Client: The target is the bacterial crossover junction endodeoxyribonuclease RuvC: MRGLIILGIDPGLSFTGLGIINYDSKKRKFVETDWRIIKSKGDTLAERIKSIYREIEEVLELKKPDISIIETLFFGKNTKTLIHLGELRGAIILLLSLKEIPIIEYSPREVKMALTGSGSSSKQQVGQMVKYILGINGEIPPDATDALATAICYLQREYG

My starting design is a 90-residue minibinder: EGRYNLHWFVQNGGKELQLILVPPDDPDKPAIFKIDISDLLGENSKKYKETLEEAAKLIDKIKDPDAREKAKKKFKKALEFIEEQIEELQ

Predicted starting complex, target first:
């Protein structure tokens, strides 16, 4: 029987992380855990956004997620980077909306609270908890654990 | 500042329930409790009950009442899941 397929997205202009979890809530079981790192292509912002869009589009066709999760932007020191991340996020949100995939947003603090119980925990601490929860023993890129953490945040909020 | 968090999921090909109790001041050192749910009857019933008692004791030691109550609620759901597994074996 098909479980709930959850897509977590960690947008980045150079590297975008995707986390995919197929979860059987009745058995509390991870039927499938997968991830992708998208390395953007092109010299311009537009080209890079296009390449990320196309790769996410392919993943949506292959995995057909039931729901998607994206972290909200964290306002830091680099305003130009935040604006460009916002433009990338907008393109991703449009793609998901055109595919009629529900979108849930969590703040970085909400994700950290769900995984570790502390909104001030480091990304490394969150990543280690992702590995514990999913039973991952090997190395996994930080952008992938960040994406998977958003999906786990959804699972914690919905199924406890 | 922080709250204890309890994660519980089935791993190891559907054979093992893991409860992960995460202290907010040291999330790198969770207490992890493992229960073989493929063999909950007979002699192994003593092992999982002892494991559950250890987890319950640690949850009872949580000083923050809201965190303790939330952990107890999640733990109760894990216990209900275990009872359902036992009923399926019978």
């Amino acid at each position: 029987m098909r479980g709930l397929i959850i897509l977590g997205i960690d947008p980045g202009l150079s590297f975008t992380g995707l986390g995919i979890i197929n979860y059987d809530s009745k058995k509390r079981k991870f039927v499938e855990t997968d991830w992708r790192i998208i390395k953007s292509k092109g010299d311009t912002l537009a080209e890079r956004i296009k390449s990320i869009y196309r790769e996410i589009e392919e993943v949506l066709e292959l995995k057909k997620p039931d729901i998607s999760i994206i972290e909200t932007l964290f306002f830091g020191k680099n305003t130009k980077t935040l604006i460009h991340l916002g433009e990338l996020r907008g393109a991703i949100i449009l793609l998901l909306s055109l595919k009629e995939i529900p979108i849930i947003e969590y703040s970085p603090r909400e994700v950290k609270m769900a995984l570790t119980g502390s909104g001030s925990s480091s990304k490394q601490q969150v990543g280690q908890m992702v590995k514990y929860i999913l039973g991952i023993n090997g190395e996994i890129p930080p952008d992938a654990t960040d994406a998977l953490a958003t999906a786990i945040c959804y699972l914690q909020r919905e199924y406890g | 500042e922080g709250r204890y968090n309890l994660h519980w999921f089935v791993q190891n090909g559907g054979k093992e329930l893991q409860l992960i109790l995460v202290p907010p001041d040291d999330p790198d050192k969770p207490a992890i409790f493992k229960i073989d749910i493929s063999d909950l009857l007979g002699e192994n019933s003593k092992k999982y009950k002892e494991t559950l008692e250890e987890a319950a004791k640690l949850i009872d030691k949580i000083k923050d009442p809201d965190a303790r109550e939330k952990a107890k609620k999640k733990f109760k759901k894990a216990l209900e899941f275990i009872e359902e597994q036992i009923e399926e074996l019978q």

How does it sit?

Consultant: Nothing here is measured in a lab; the structures and the effects of all replacements are computed predictions. The binder's first strand runs along the target, with V10 pairing backbone to backbone with target R28. Binder N5, H7 and Q11 hydrogen-bond to the target's backbone, while F9 rests against target Y23, F30 and I133. Binder I20, V22, P30 and I32 cover a patch around target M129 and Y132, and F81, on the second helix, lies against target K27 and R28. This is our first template, meaning the best design so far, against which each candidate is compared.

Client: Does W8D+P24V hurt binding?

Consultant: Yes, it is predicted to hurt badly. Binder W8, in the first strand, packs against target R28 and bonds to it through the backbone, while loop residue P24 only grazes the target. The candidate has no reliable placement. Aspartate may be a poor substitute for a broad ring despite arginine's opposite charge, but losing the rigid proline could also matter.

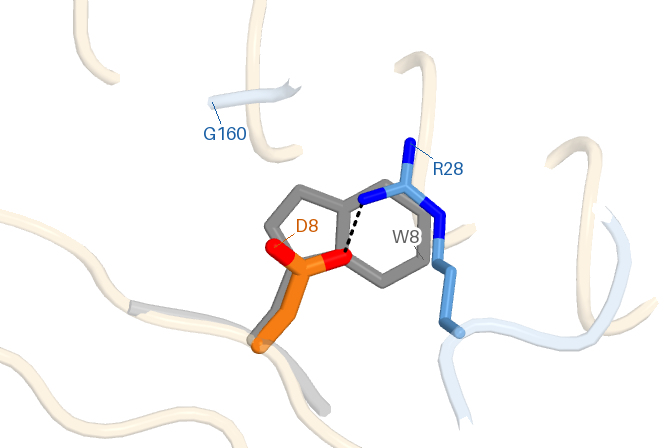
W8D is shown near target R28 and G160, with the old side chain gray, the new one orange and the target's residues blue. Only one of the repeated predictions is pictured each time, with dashes for its possible hydrogen bonds; the description keeps to bonds found in a majority of the models.

Client: Should I prioritize W8F+F9G?

Consultant: No, predicted binding falls. Binder F8 still leans on target R28, though without the backbone bond. Glycine at position 9 gives up the packing against target Y23, F30 and I133, and new hydrogen bonds elsewhere do not compensate. Vacating that hydrophobic patch is the likely cost, although neither replacement is isolated here.

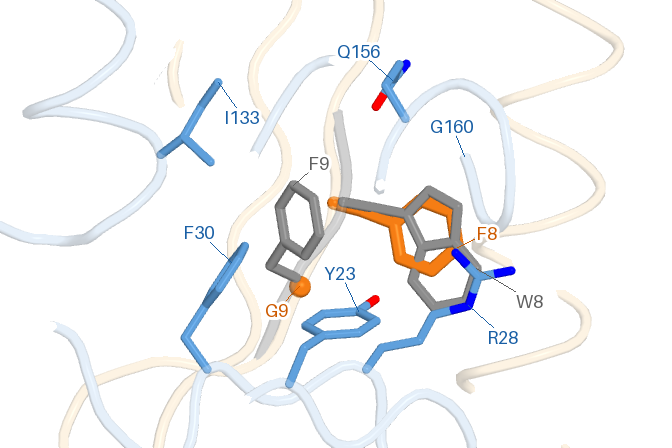
F9G and W8F are shown with target Y23, R28, F30 and I133.

Client: Is H7F predicted to bind more strongly?

Consultant: No, it appears to bind more weakly. Phenylalanine keeps the first strand's packing against target L115, M129, I133 and Q156, but cannot make histidine's hydrogen bonds to Q156 and the L115 backbone. Binder F9 and V10 lose some packing too. This site seems to need a ring with polar atoms.

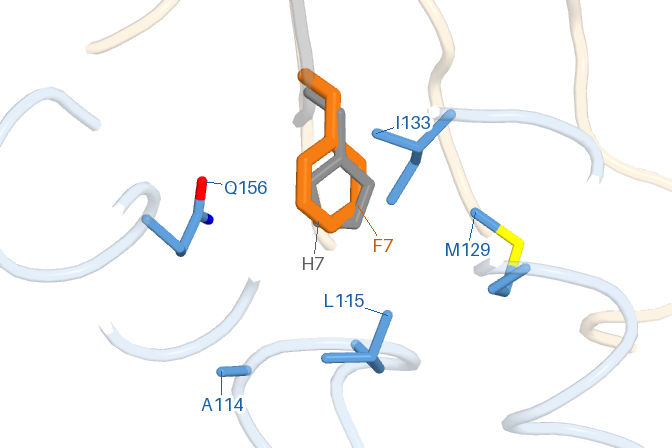
H7F is shown among target L115, M129, I133 and Q156.

Client: Does W8H+F81K hurt binding?

Consultant: Yes, severely, according to the prediction. Binder W8 and F81 both lie against target R28, and with both replaced no dependable complex emerges. Histidine offers less surface, and lysine brings positive charge toward target K27 and R28. Either could be responsible.

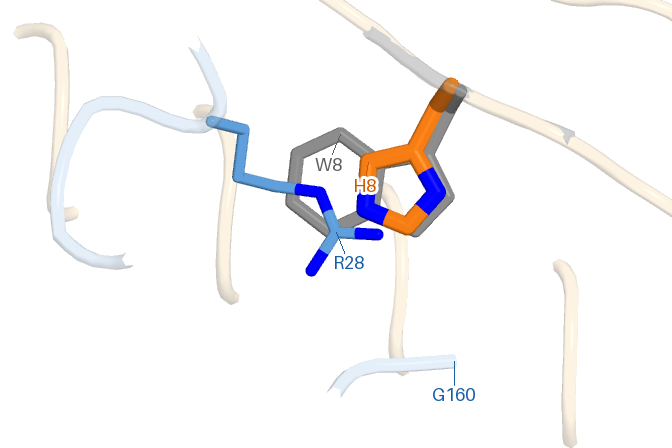
W8H is shown near target R28 and G160.

Client: Should P30F+K74R be a priority?

Consultant: No, binding is expected to drop. The binder's loop residue P30 sits on target M129 and Y132, and its helix residue K74 hydrogen-bonds to target Q156. Both replacements add bulk and might disturb those fits, but the candidate's position is too uncertain to say.

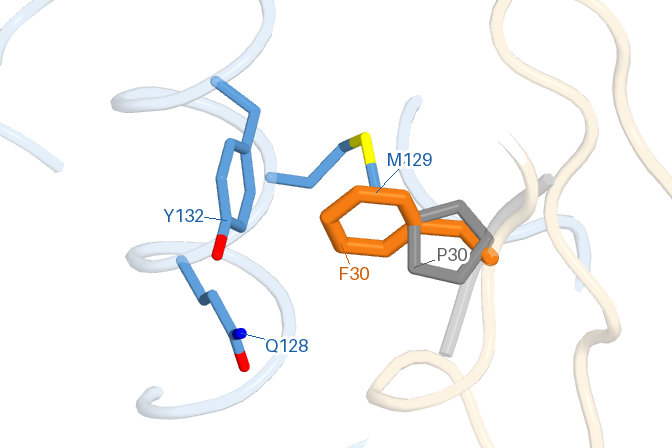
P30F is shown beside target Q128, M129 and Y132.

Client: Is L6G+Q11M predicted to bind more tightly?

Consultant: No, it appears far weaker. Binder L6 hardly reaches the target, whereas Q11 hydrogen-bonds to the backbone of target Y132 and I133. Methionine lacks the amide for that, and glycine may loosen the first strand. With no trustworthy arrangement for the candidate, both explanations stay open.

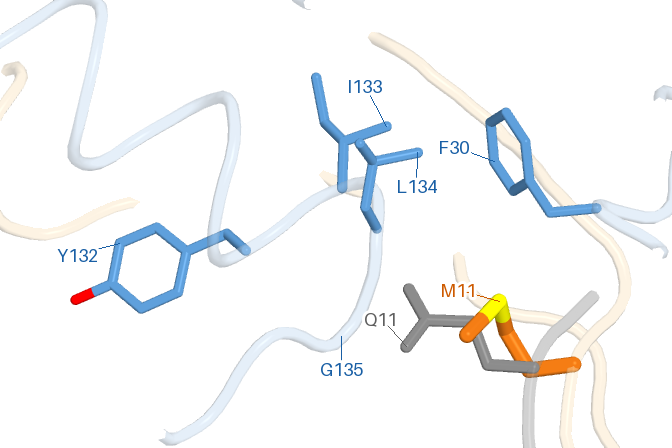
Q11M is shown near target F30, Y132, I133 and L134.

Client: Does N5R hurt binding?

Consultant: No, it is predicted to help. Early in the binder's first strand, asparagine bonds to the backbone of target A114. Arginine bonds to the backbone of target M113 instead and also packs against target G117. Its longer reach plausibly lets it supply both a hydrogen bond and surface contact. N5R joins the template.

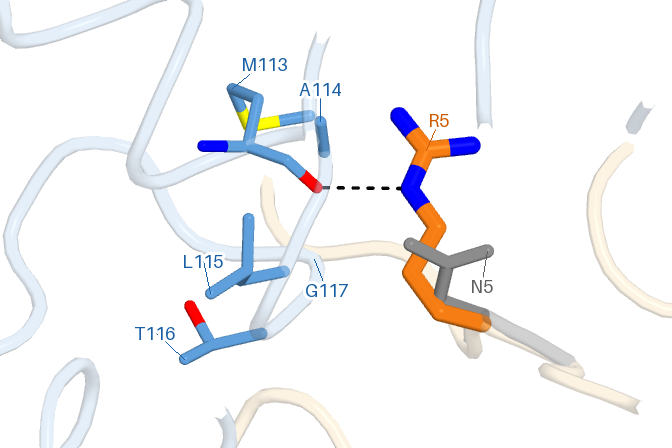
N5R is shown alongside target M113, A114 and G117.

Client: Should I prioritize V10L?

Consultant: Not on this template, where predicted binding falls sharply. Leucine keeps the backbone pairing with target R28 and the packing on target K29, but both it and binder F81 stop packing against R28. The longer side chain may unsettle its present neighbours, though these losses seem modest for such a drop.

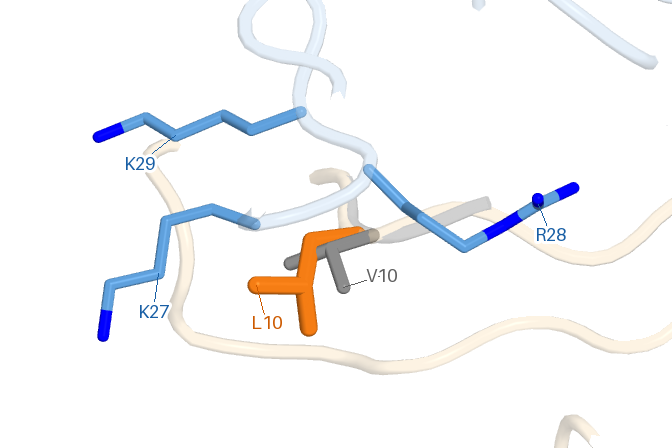
V10L is shown with target K27, R28 and K29.

Client: Is W8F+P27I predicted to bind more strongly?

Consultant: No, it appears comparable. Binder F8 keeps both of tryptophan's interactions with target R28, and I27 covers target T116 and Q125 as the loop's proline does. Binder R5 adds a contact with T116 without evident benefit. Both positions seem to accept these nonpolar substitutes, and the template stays as it is.

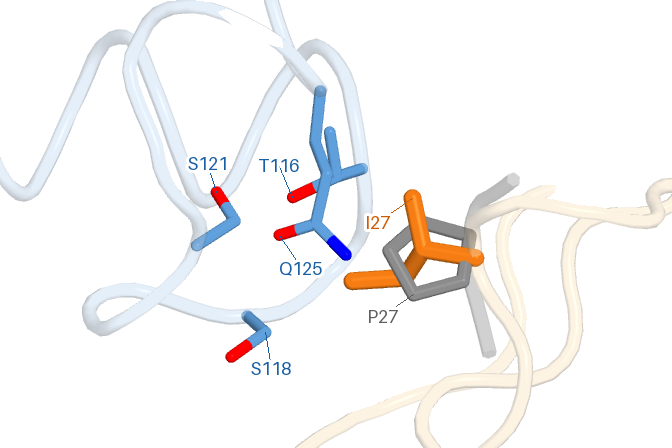
P27I is shown near target T116, S118, S121 and Q125.

Client: Does G2P hurt binding?

Consultant: No, predicted binding is essentially unchanged. Glycine in the binder's opening loop brushes target G117, and proline brushes G117 and S118. Proline restricts the backbone but makes no substantial contact, and it does not enter the template here.

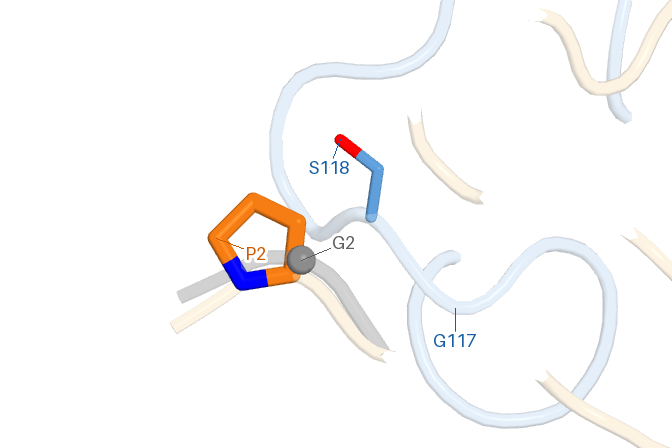
G2P is shown beside target G117 and S118.

Client: Is R3H+L6K worth prioritizing?

Consultant: No, expected binding falls steeply. In the current template, binder R3 pairs backbone to backbone with target G117, and L6 only skims target Q156. The candidate finds no convincing position. Those contacts do not explain the loss, though L6 might support the binder's own fold.

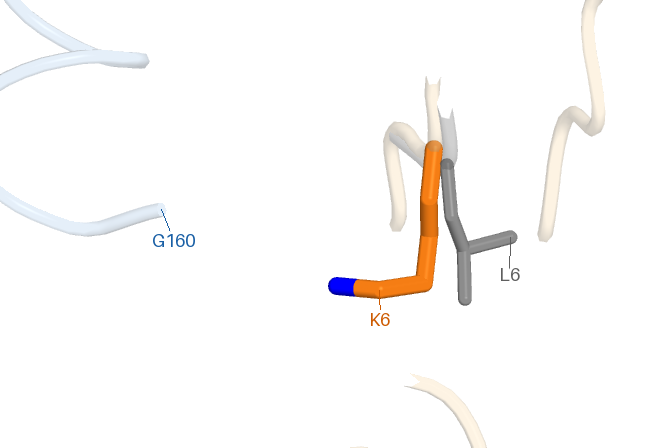
L6K is shown near target G160.

Client: Is F81H predicted to bind more strongly?

Consultant: No, it appears much weaker. Histidine on the binder's second helix still touches target K27 but loses target R28. Binder V10 also loses its packing on R28, while Q11 and K74 drop hydrogen bonds to target Y132 and Q156, respectively. This lone replacement suggests that a nonpolar ring against those long side chains steadies the wider interface.

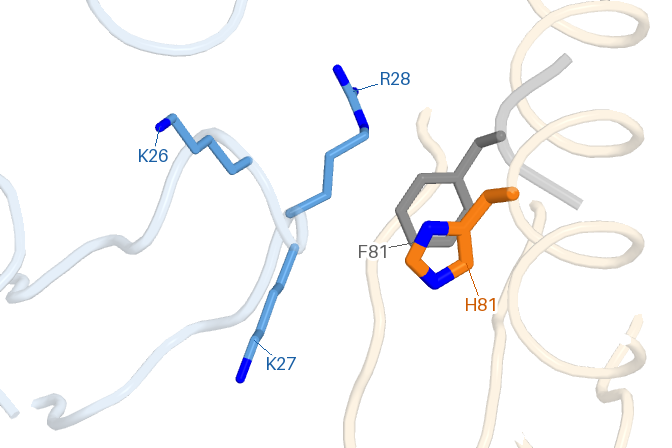
F81H is shown with target K26, K27 and R28.

Client: Does R3V+W8F hurt binding?

Consultant: No, the prediction improves. Binder V3 keeps the backbone pairing with target G117 and adds packing there, while F8 preserves the interactions with target R28. The gain comes even though binder K74 loses its contacts and H7 stops packing on target Q156. Compact valine may suit the exposed backbone at G117, but the credit belongs to the pair, and both join the template.

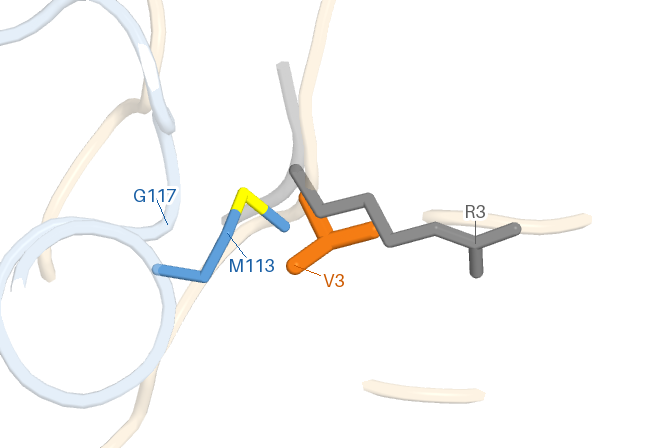
R3V is shown near target M113 and G117.

Client: Should I prioritize Q18N?

Consultant: There is no particular reason to, as modelled binding is about the same. Glutamine in the binder's second strand just reaches target Y132, and the shorter asparagine makes no lasting contact. Binder H7 regains its packing on target Q156. Position 18 looks peripheral, and the template keeps glutamine.

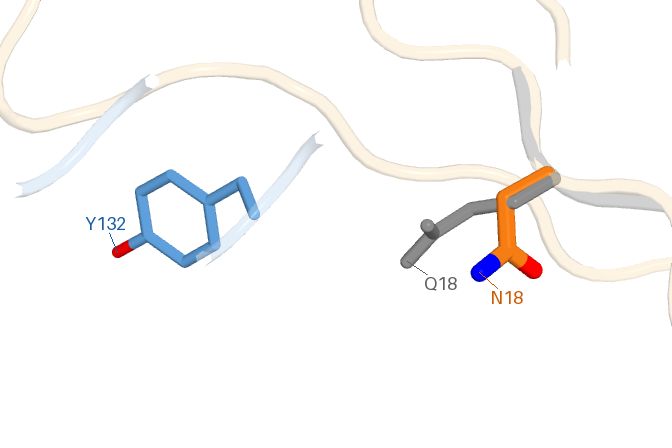
Q18N is shown beside target Y132.

Client: Is P23L predicted to bind more tightly?

Consultant: No, it appears weaker. Binder P23 itself scarcely meets target T116, but with leucine there, binder V22 loses T116 and P27 loses both T116 and Q125. New contacts from binder R5 and K74 do not make up for that. Proline probably shapes the loop so that its neighbours can reach the target.

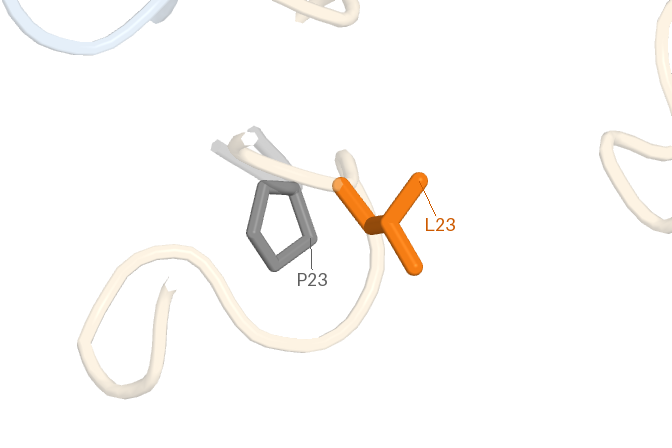
P23L is shown with no target residue close enough to be drawn.

Client: Does G2P+V10L hurt binding?

Consultant: No, it is predicted to help, and both enter the template. Binder P2 still only brushes target G117. L10 keeps the backbone pairing with target R28 and extends its packing from K29 to K27, while binder F9 gains contact with R28. On the earlier template, V10L alone is strongly unfavorable and G2P neutral. Leucine's value therefore seems to depend on its company, whether P2, V3, F8 or some combination.

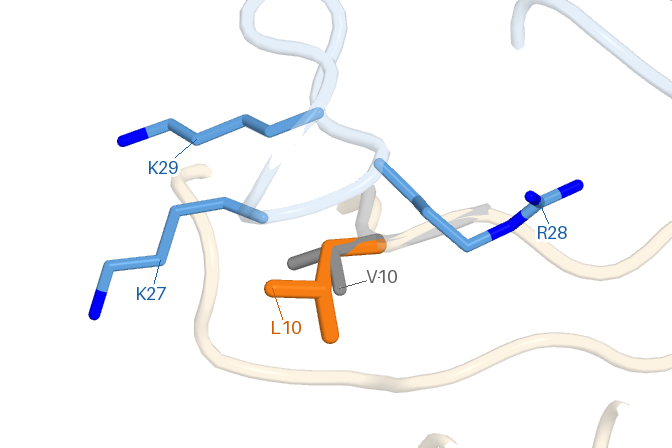
V10L is shown against target K27, R28 and K29.

Client: Should I prioritize V3L+Q11Y?

Consultant: No, predicted binding falls a long way. Binder L3 retains the backbone pairing with target G117. Y11 bonds to and packs on target I133 but lacks glutamine's bond to the Y132 backbone. Binder I20 also loses target Y132, and D28 loses target Q125. The bulky tyrosine may displace this side of the interface, though V3L could contribute.

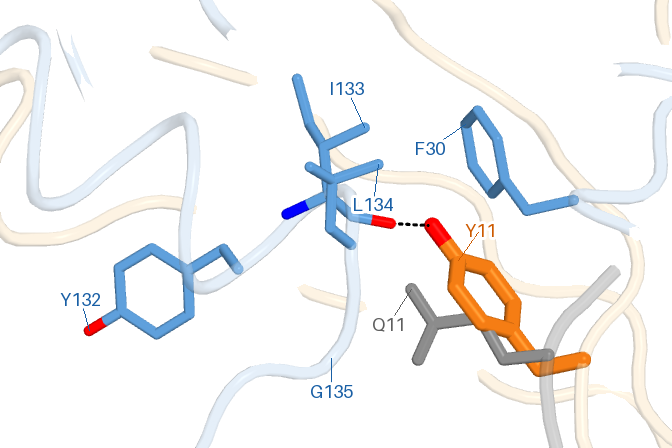
Q11Y is shown near target F30, Y132, I133 and L134.

Client: Which design comes out best overall?

Consultant: The one carrying G2P+R3V+N5R+W8F+V10L: EPVYRLHFFLQNGGKELQLILVPPDDPDKPAIFKIDISDLLGENSKKYKETLEEAAKLIDKIKDPDAREKAKKKFKKALEFIEEQIEELQ

It is predicted to bind far better than the start, with a confidently modelled interface that also includes a salt bridge from binder E88 to target K27.

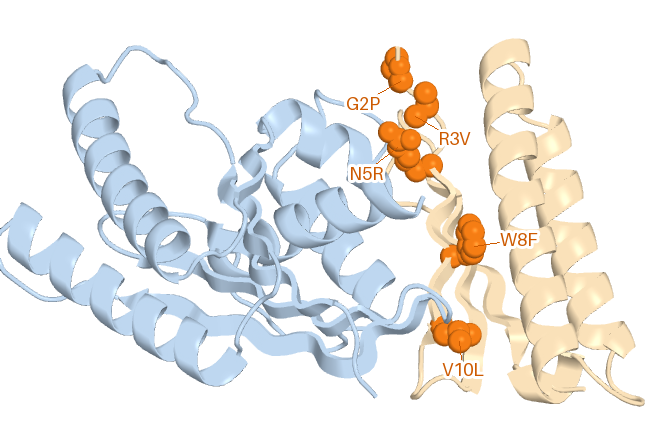
The whole final complex is shown with the target pale blue, the binder pale orange and the side chains that differ from the start as orange spheres.

Client: What does this target want from a binder?

Consultant: The predictions favor an extended segment held by backbone pairing at both ends, from binder position 3 to target G117 and from position 10 to target R28. Between them, they favor arginine at 5 to reach the target's backbone, histidine at 7 for hydrogen bonds to target L115 and Q156, and phenylalanine at 9 for the hydrophobic patch. Target R28 is best flanked by large, mostly nonpolar rings, tryptophan or phenylalanine at 8 and phenylalanine at 81. Valine at 3 and leucine at 10 are favored in the final combination, while glutamine at 11 and nonpolar cover from 20, 22, 27 and 30 hold the target's surface from T116 to I133.

The predictions argue against phenylalanine at 7, histidine at 81 and leucine in place of the loop proline at 23. With less certainty, since the evidence comes from paired replacements, they also discourage smaller polar side chains at 8, glycine at 9, and replacing L6 or Q11.